# Reading the interface between a minibinder and an archaeal UPF0235 protein

The target, UPF0235 protein DWC01_06630 from Archaea: MDLGRCLTSTLDGAVVLDVEVQPGSTRQGVTGYNKWRSRLCVAVRVEAKQGQANQALVHVLAAQFGIKVAQIEVSTGHRSKQKSLRITASTHTELLERMRVLVEAVQ

The starting design, a minibinder of 75 residues: HEELRELMRIAGGIMRHIQRALRDNVRDVEEGEITREEGREEFRDLMKEYRQFMRNFRKLLRKVMRKIFGEELGQ

This is the structural model for those sequences.
């Protein structure tokens, strides 16, 4: 399993994280990894109203990655379950390691 | 030149990400995972990302090439 495929470094020092979001869930947080689409699976409890799911996603991931909400934002897929987030607080290596821990914790 | 090599490595990663995102966008519409309207919105976002990448890449490439050519001219 290559978790690194959902992380892309940018030229200005940020990292882009590709996710697949399940809104309206009884779970909240990282739920696994979709290796076929190379996306981190994340569930949020809020329903799929525009903005509410994105805001919940940002807060949940900021908490689980130990970064500030201001350091993570949705960059693509604002109306889609397949989203990308731009993260400015952490290196590719730090995010990969944290992601590995989170995925292993739900297995 | 090490700086040029690193710039091209990062740029290659970004282009691969964009290519995969385009493939996923088309597949998701064709398979009914998202609507055509949702697919168009995602495509527009991706094109915005691509344009921003191209502007940044060109700027950084010029800087690197000025160092290479300017250092040669200064010698």
């Amino acid at each position: 399993m290559d978790l690194g495929r959902c992380l892309t470094s940018t030229l200005d020092g940020a990292v882009v994280l590709d996710v697949e979001v399940q809104p309206g869930s009884t779970r909240q947080g990282v739920t696994g990894y979709n290796k076929w689409r190379s996306r981190l699976c994340v569930a949020v409890r809020v329903e799929a109203k525009q903005g509410q799911a994105n805001q919940a996603l940002v807060h949940v991931l900021a908490a689980q990655f130990g970064i500030k909400v201001a350091q993570i934002e949705v960059s693509t897929g604002h109306r889609s379950k397949q989203k990308s987030l731009r993260i400015t607080a952490s290196t590719h290596t730090e995010l990969l390691e944290r992601m590995r821990v989170l995925v292993e914790a739900v297995q | 030149h090490e700086e040029l090599r690193e710039l091209m490595r990062i740029a290659g990663g970004i282009m691969r990400h964009i290519q995969r995102a385009l493939r996923d966008n088309v597949r998701d519409v064709e398979e009914g995972e998202i609507t055509r309207e949702e697919g168009r919105e995602e495509f527009r976002d991706l094109m915005k990302e691509y344009r921003q990448f191209m502007r940044n890449f060109r700027k950084l490439l010029r800087k690197v090439m000025r160092k290479i050519f300017g250092e040669e001219l200064g010698q």

The binder laid two helices across a surface of strands and loops. At one end, its I10, I14, F53, F57 and L60 gathered around L11, a leucine on a target loop. In the middle, its H17 met the target's strand residues T8 and D18. At the other end, charged binder side chains faced the target's loop arginines, R37 and R79.

All structures and binding outcomes here were computed, and none was measured. Each mutant was built on, and compared with, the best design so far, called the template. Mutated positions always belong to the binder.

## The R79 loop and the neighboring strands

The binder with D to A at position 45 was predicted to match the template. The aspartate, on helix 2, had rested against the target's T76. The mutant could not be placed reliably on the target, so what alanine did there was unclear. The template stayed as it was.

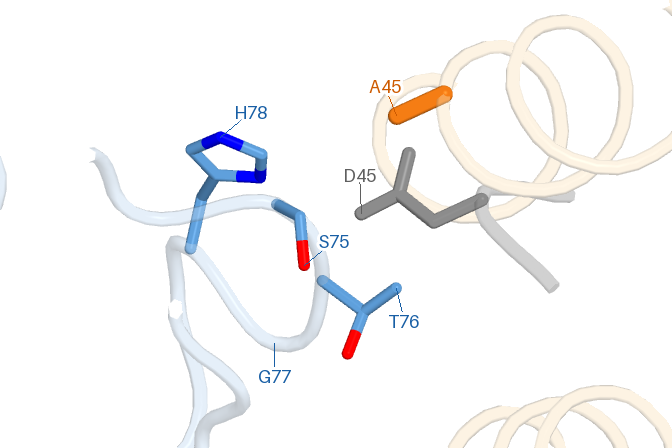
D to A at position 45 beside target residues S75, T76, G77 and H78, with the old side chain in gray, the new one in orange and the target's residues in blue. In every panel, a dashed line is a polar contact in that particular model; the text follows the consensus of the predictions, so the two can differ.

With E to L at position 38 in place, the modelled binder appeared to do as well as the template. The glutamate on helix 2 had only grazed the target's R79, whereas leucine lay against both R79 and S80. The binder's E42 also reached S80, but its E31 lost a salt bridge to the target's R37. Gains and losses may have cancelled, and the mutation was not kept.

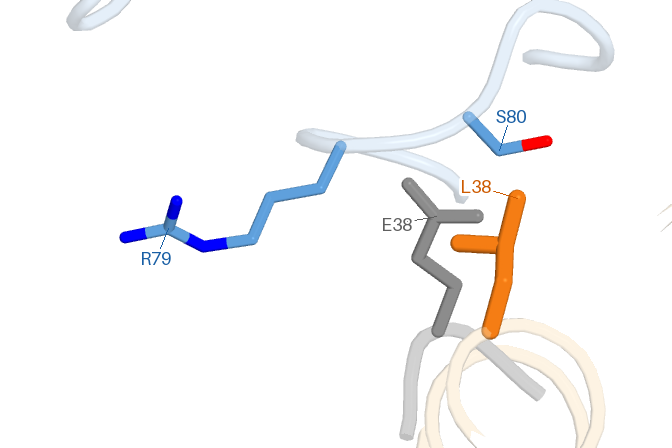
E to L at position 38, with target residues R79 and S80.

The mutant with H to N at position 17 was expected to bind more weakly than the template. From helix 1, the histidine had touched the target's T8 and hydrogen bonded to D18. The shorter asparagine may have struggled to reach them, though no trustworthy structure emerged to show this. Histidine stayed.

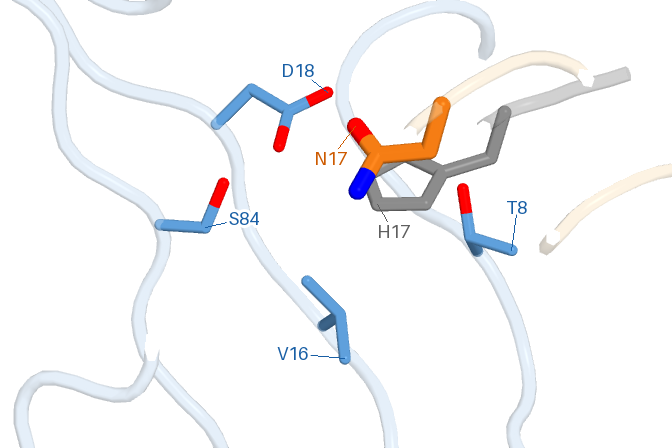
H to N at position 17, with target residues T8, V16, D18 and S84.

According to the prediction, D to G at position 45 made the binder no better or worse at holding the target. Glycine removed the side chain that had met the target's T76, and the binding geometry was again uncertain. Together with the alanine result, this suggested that the aspartate contributed little. The template was unchanged.

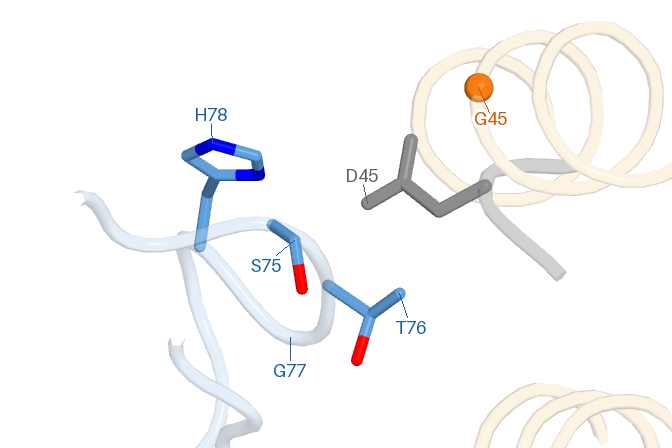
D to G at position 45, with target residues S75, T76, G77 and H78.

## Around the target's L11

In the presence of I to E at position 14, predicted binding appeared greatly enhanced. The isoleucine on helix 1 had leaned on the target's T10 and L11. Glutamate kept the T10 contact and added a hydrogen bond to the backbone of L11. Elsewhere, the binder's A11 settled against L11, and its E42 bonded to the backbone of the target's G77.

Loops often leave backbone amides exposed, and a carboxylate can accept a hydrogen bond from one where isoleucine cannot. That bond plausibly helped fix the helix in place. This mutant became the template.

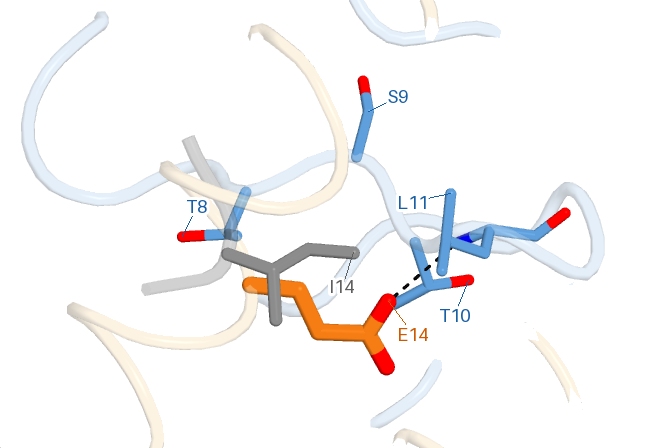
I to E at position 14, with target residues T8, S9, T10 and L11.

When the binder carried I to L at position 10 and E to Y at position 14, its computed affinity fell sharply. The binder's I10 had sat against the target's T10 and L11, but leucine only skimmed that stretch. Tyrosine still met T10 but lacked the backbone bond, and the binder's A11 and N56 both came away from L11. The lost bond was a likely cause, although the two mutations could not be separated. Both were dropped.

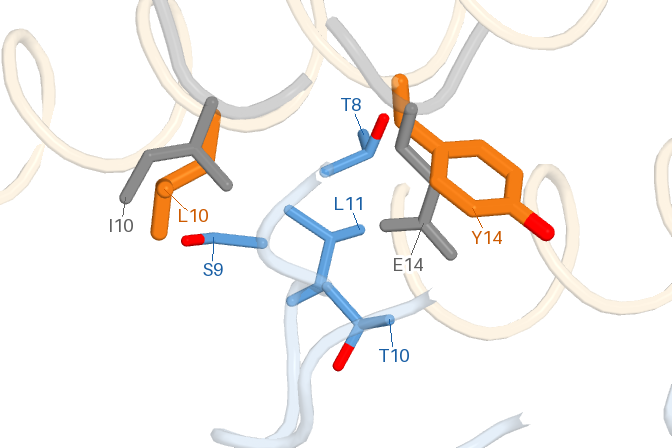
I to L at position 10 and E to Y at position 14, with target residues T8, S9, T10 and L11.

The binder with I to M at position 34 and F to L at position 53 was predicted to equal the template. Position 34, in a loop, only brushed the target's S80 with either side chain. On helix 2, leucine took over the phenylalanine's contact with the target's L11, and the binder's L7 joined in. An aromatic ring seemed unnecessary for this nonpolar contact. Neither mutation was carried forward.

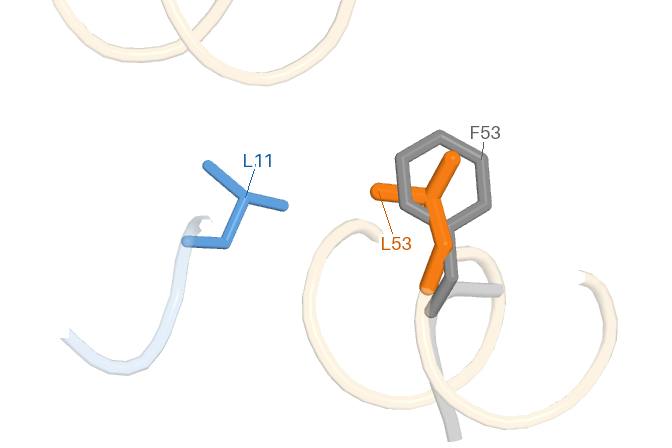
F to L at position 53, with target residue L11.

## The R37 loop and the central strands

With R to N at position 27 in place, the binder appeared level with the template in the prediction. The arginine on helix 1 had sat near the target's R37, positive beside positive, while asparagine made no lasting contact. Relieving that pairing brought no evident benefit, perhaps because water already screened the charges. Arginine remained.

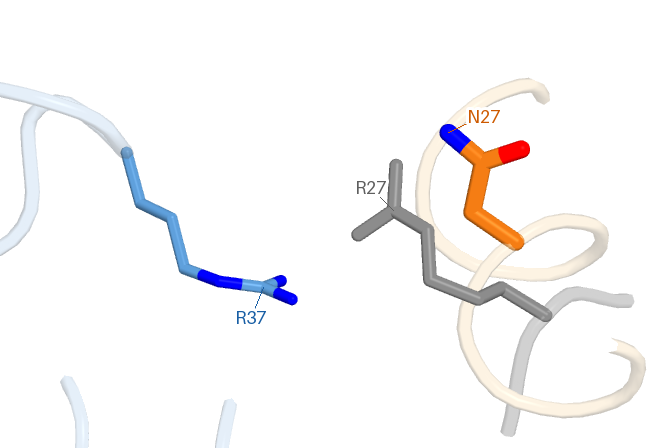
R to N at position 27, with target residue R37.

The mutant with H to W at position 17 and E to Q at position 38 was expected to bind far more weakly than the template. Tryptophan kept the histidine's contact with the target's T8 and its bond to D18, and also reached V16. Glutamine lay against the target's R79, as glutamate had. The binder even gained contacts from I10 to the target's S9 and from I34 to S80, plus a salt bridge from E49 to R86.

These contacts did not explain the loss. The bulky ring may have fitted poorly, or the negative charge near R79 may have been missed. The pair was discarded.

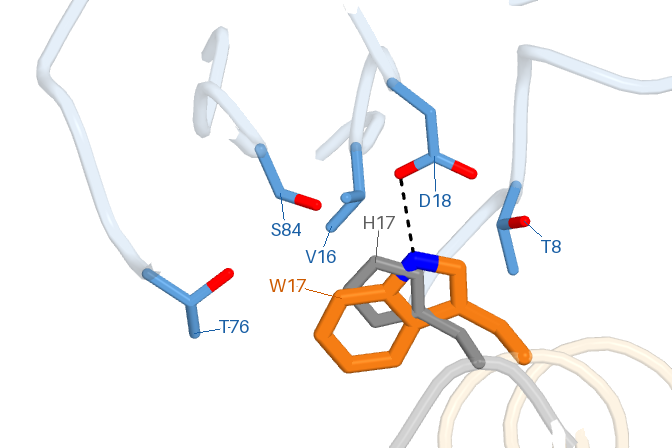
H to W at position 17, with target residues T8, V16, D18, T76 and S84.

## From H78 to Q82 on the target

According to the prediction, D to A at position 45, now made on the template containing E14, left the binder better at holding the target. Both side chains only grazed the target's H78, and the differences lay elsewhere. The binder's I10 met the target's S9, its R27 hydrogen bonded to Q82 and its E42 to H78, while its H17 lost the bond to D18.

Alanine favors a helix more than aspartate does, and it removed a negative charge one turn from E42. Since the same mutation had been neutral in the starting design, any such benefit apparently depended on E14 seating the binder. This mutant became the template.

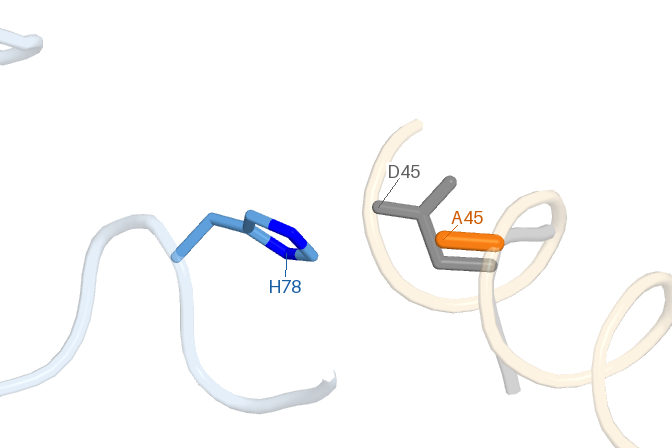
D to A at position 45, with target residue H78.

In the presence of D to Y at position 28, modelled binding appeared unaffected. The aspartate on helix 1 had hydrogen bonded to the target's S80, whereas tyrosine lay across S80 and Q82. The binder's H17 regained its bond to the target's D18, and its R27 lost the one to Q82. It looked like an even trade, and the template stood.

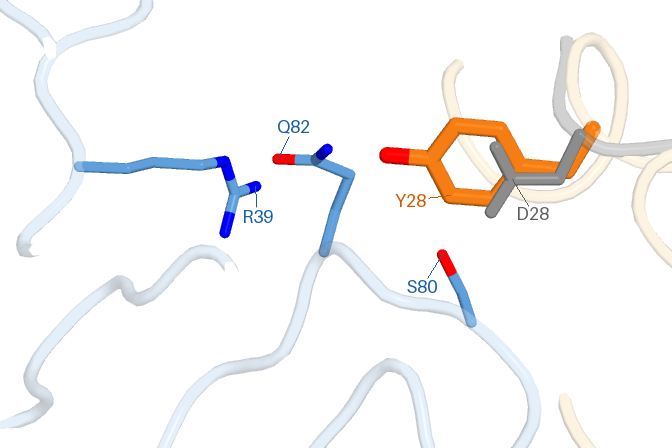
D to Y at position 28, with target residues R39, S80 and Q82.

When the binder carried D to N at position 28, its predicted affinity held steady. Asparagine, which can both donate and accept hydrogen bonds, kept the bond to the target's S80 and added Q82. The binder's H17 bonded to the target's D18 and S84, but its R27 let go of Q82, and its E42 lost packing against G77 and a bond to H78. Position 28 seemed tolerant of quite different side chains, and aspartate stayed.

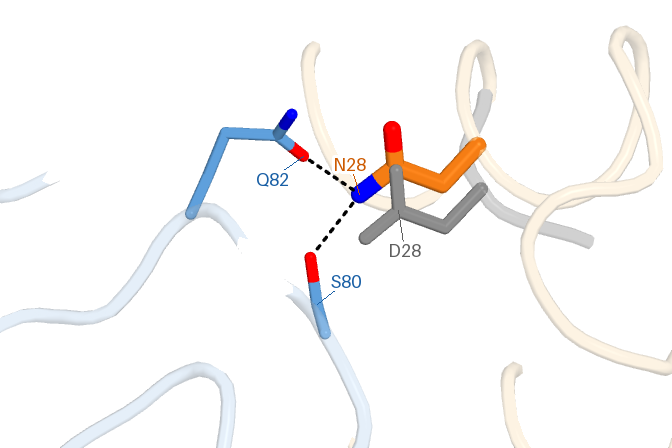
D to N at position 28, with target residues S80 and Q82.

## The target's loops and the binder's loops

The binder with A to Q at position 11 was predicted to underperform the template. The alanine on helix 1 had tucked against the target's L11, which glutamine hardly touched. A methyl group probably suited this close, nonpolar spot better than a long polar side chain. Alanine was retained.

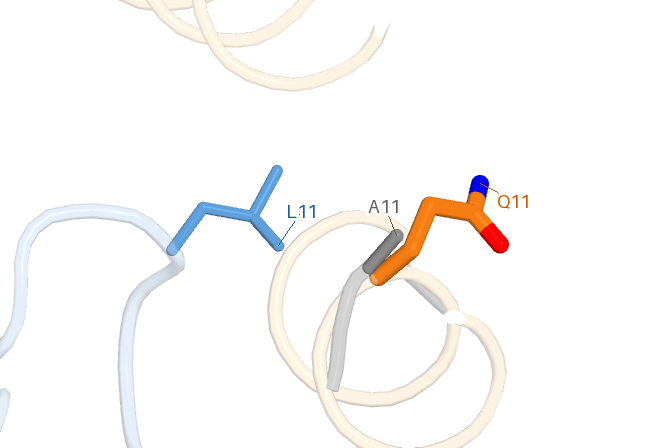
A to Q at binder position 11, with target residue L11.

With E to D at position 42 and E to V at position 49 in place, the modelled binder appeared to outbind the template. Both positions lay on helix 2. E42 had rested on the target's T76 and G77, bonding to the backbone of G77 and H78 and to the H78 side chain. The shorter aspartate shifted along the loop, touching G77 and R79 and bonding to the backbone of H78 and R79.

Valine sat against the target's T76, where E49 had only skimmed S75 and T76. The binder's H17 also bonded to the target's D18 and S84, while its I10 left S9. A compact acid may have suited the loop backbone, and valine the threonine's methyl group, but neither could be credited alone. Both entered the template.

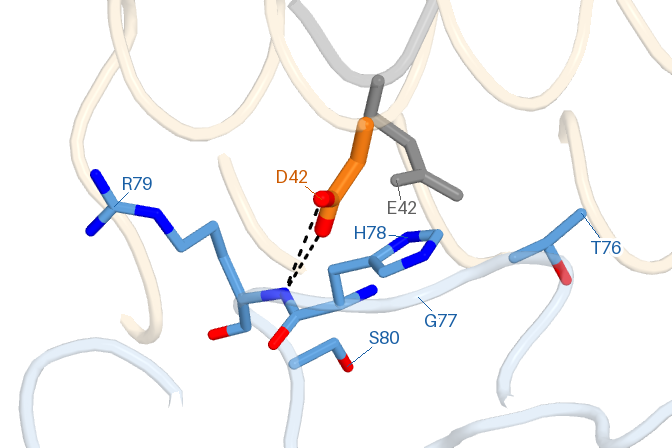
E to D at position 42, with target residues T76, G77, H78, R79 and S80.

In the presence of T to S at position 35 and L to R at position 73, computed binding appeared unchanged. Both positions lay in binder loops and had no persistent contact with the target before or after, which probably explained the indifference. Neither mutation was kept.

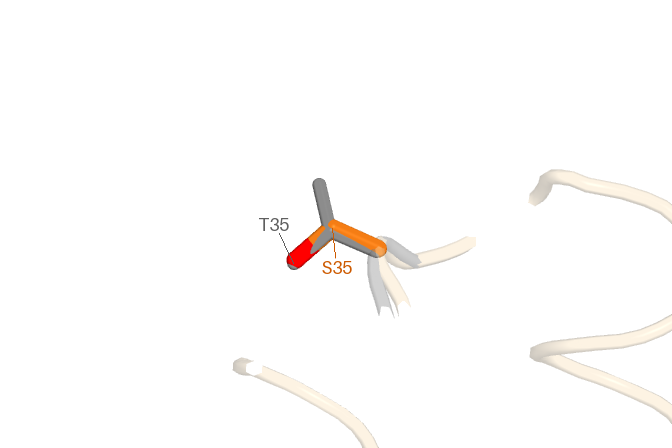
T to S at position 35, with no target residue near enough to be drawn.

## The strand surface and the rim at D12

The mutant with V to I at position 49 and N to D at position 56 was expected to bind less tightly than the template. Isoleucine met the target's S75 instead of T76. Aspartate preserved the asparagine's contact with the target's L11 but put a negative charge from helix 2 close to the target's D12. Repulsion, the shifted packing or both may have been responsible. The template was retained.

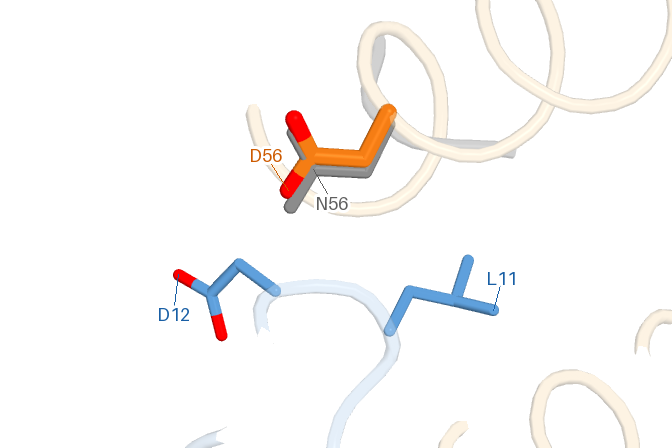
N to D at position 56, with target residues L11 and D12.

According to the prediction, H to M at position 17 together with N to H at position 56 made the binder worse at holding the target. Methionine covered the target's T8 and V16 as histidine had, but could not replace its hydrogen bonds to D18 and S84. At position 56, the new histidine rested on the target's D12 instead of L11. Either change could have been costly, and neither was kept.

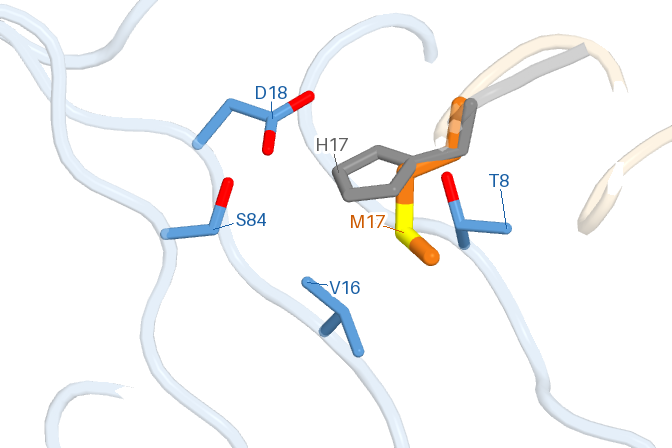
H to M at position 17, with target residues T8, V16, D18 and S84.

## The whole interface

The best design combined I to E at position 14, E to D at position 42, D to A at position 45 and E to V at position 49. It was predicted to bind far better than the starting design, and its interface was modelled with confidence.

Its sequence: HEELRELMRIAGGEMRHIQRALRDNVRDVEEGEITREEGREDFRALMKVYRQFMRNFRKLLRKVMRKIFGEELGQ

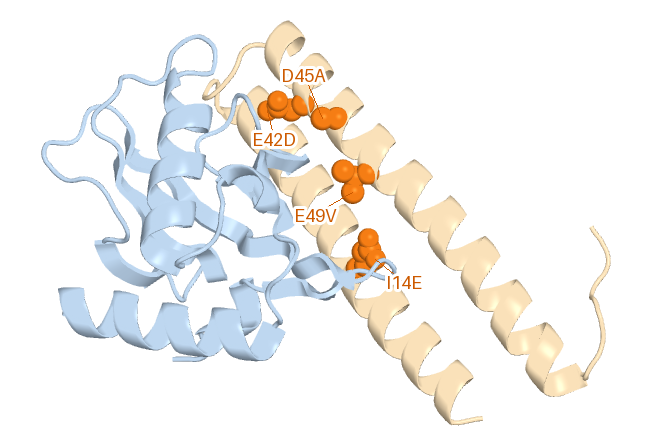
The whole final complex, with the target in pale blue, the binder in pale orange and the side chains that differ from the start as orange spheres.

## What this target wants from a binder

The predictions favored a largely nonpolar cradle for the target's L11, built from binder residues I10, A11, F53, F57 and L60, with a neutral N56 alongside. Next to it they favored glutamate at position 14, which bonded to the L11 backbone and gave the largest gain of any single mutation. Over the strands they favored histidine at position 17, able both to cover the target's T8 and V16 and to bond to D18 and S84.

Along the target's stretch from T76 to R79, the preferred binder had a small alanine at position 45, given E14, and aspartate at position 42 paired with valine at position 49. Its L46 also rested on T76, and its acids formed salt bridges with target arginines, E38 and E41 with R79 and D24 with R39. Binder positions 27, 28, 34, 35, 53 and 73 tolerated the mutations tried.

The predictions argued against a long polar side chain at position 11 and against replacing the binder's H17, since every mutant that did so fared worse. On less direct evidence from paired mutations, they also discouraged giving up the backbone bond at position 14 or placing a negative charge at position 56, beside the target's D12.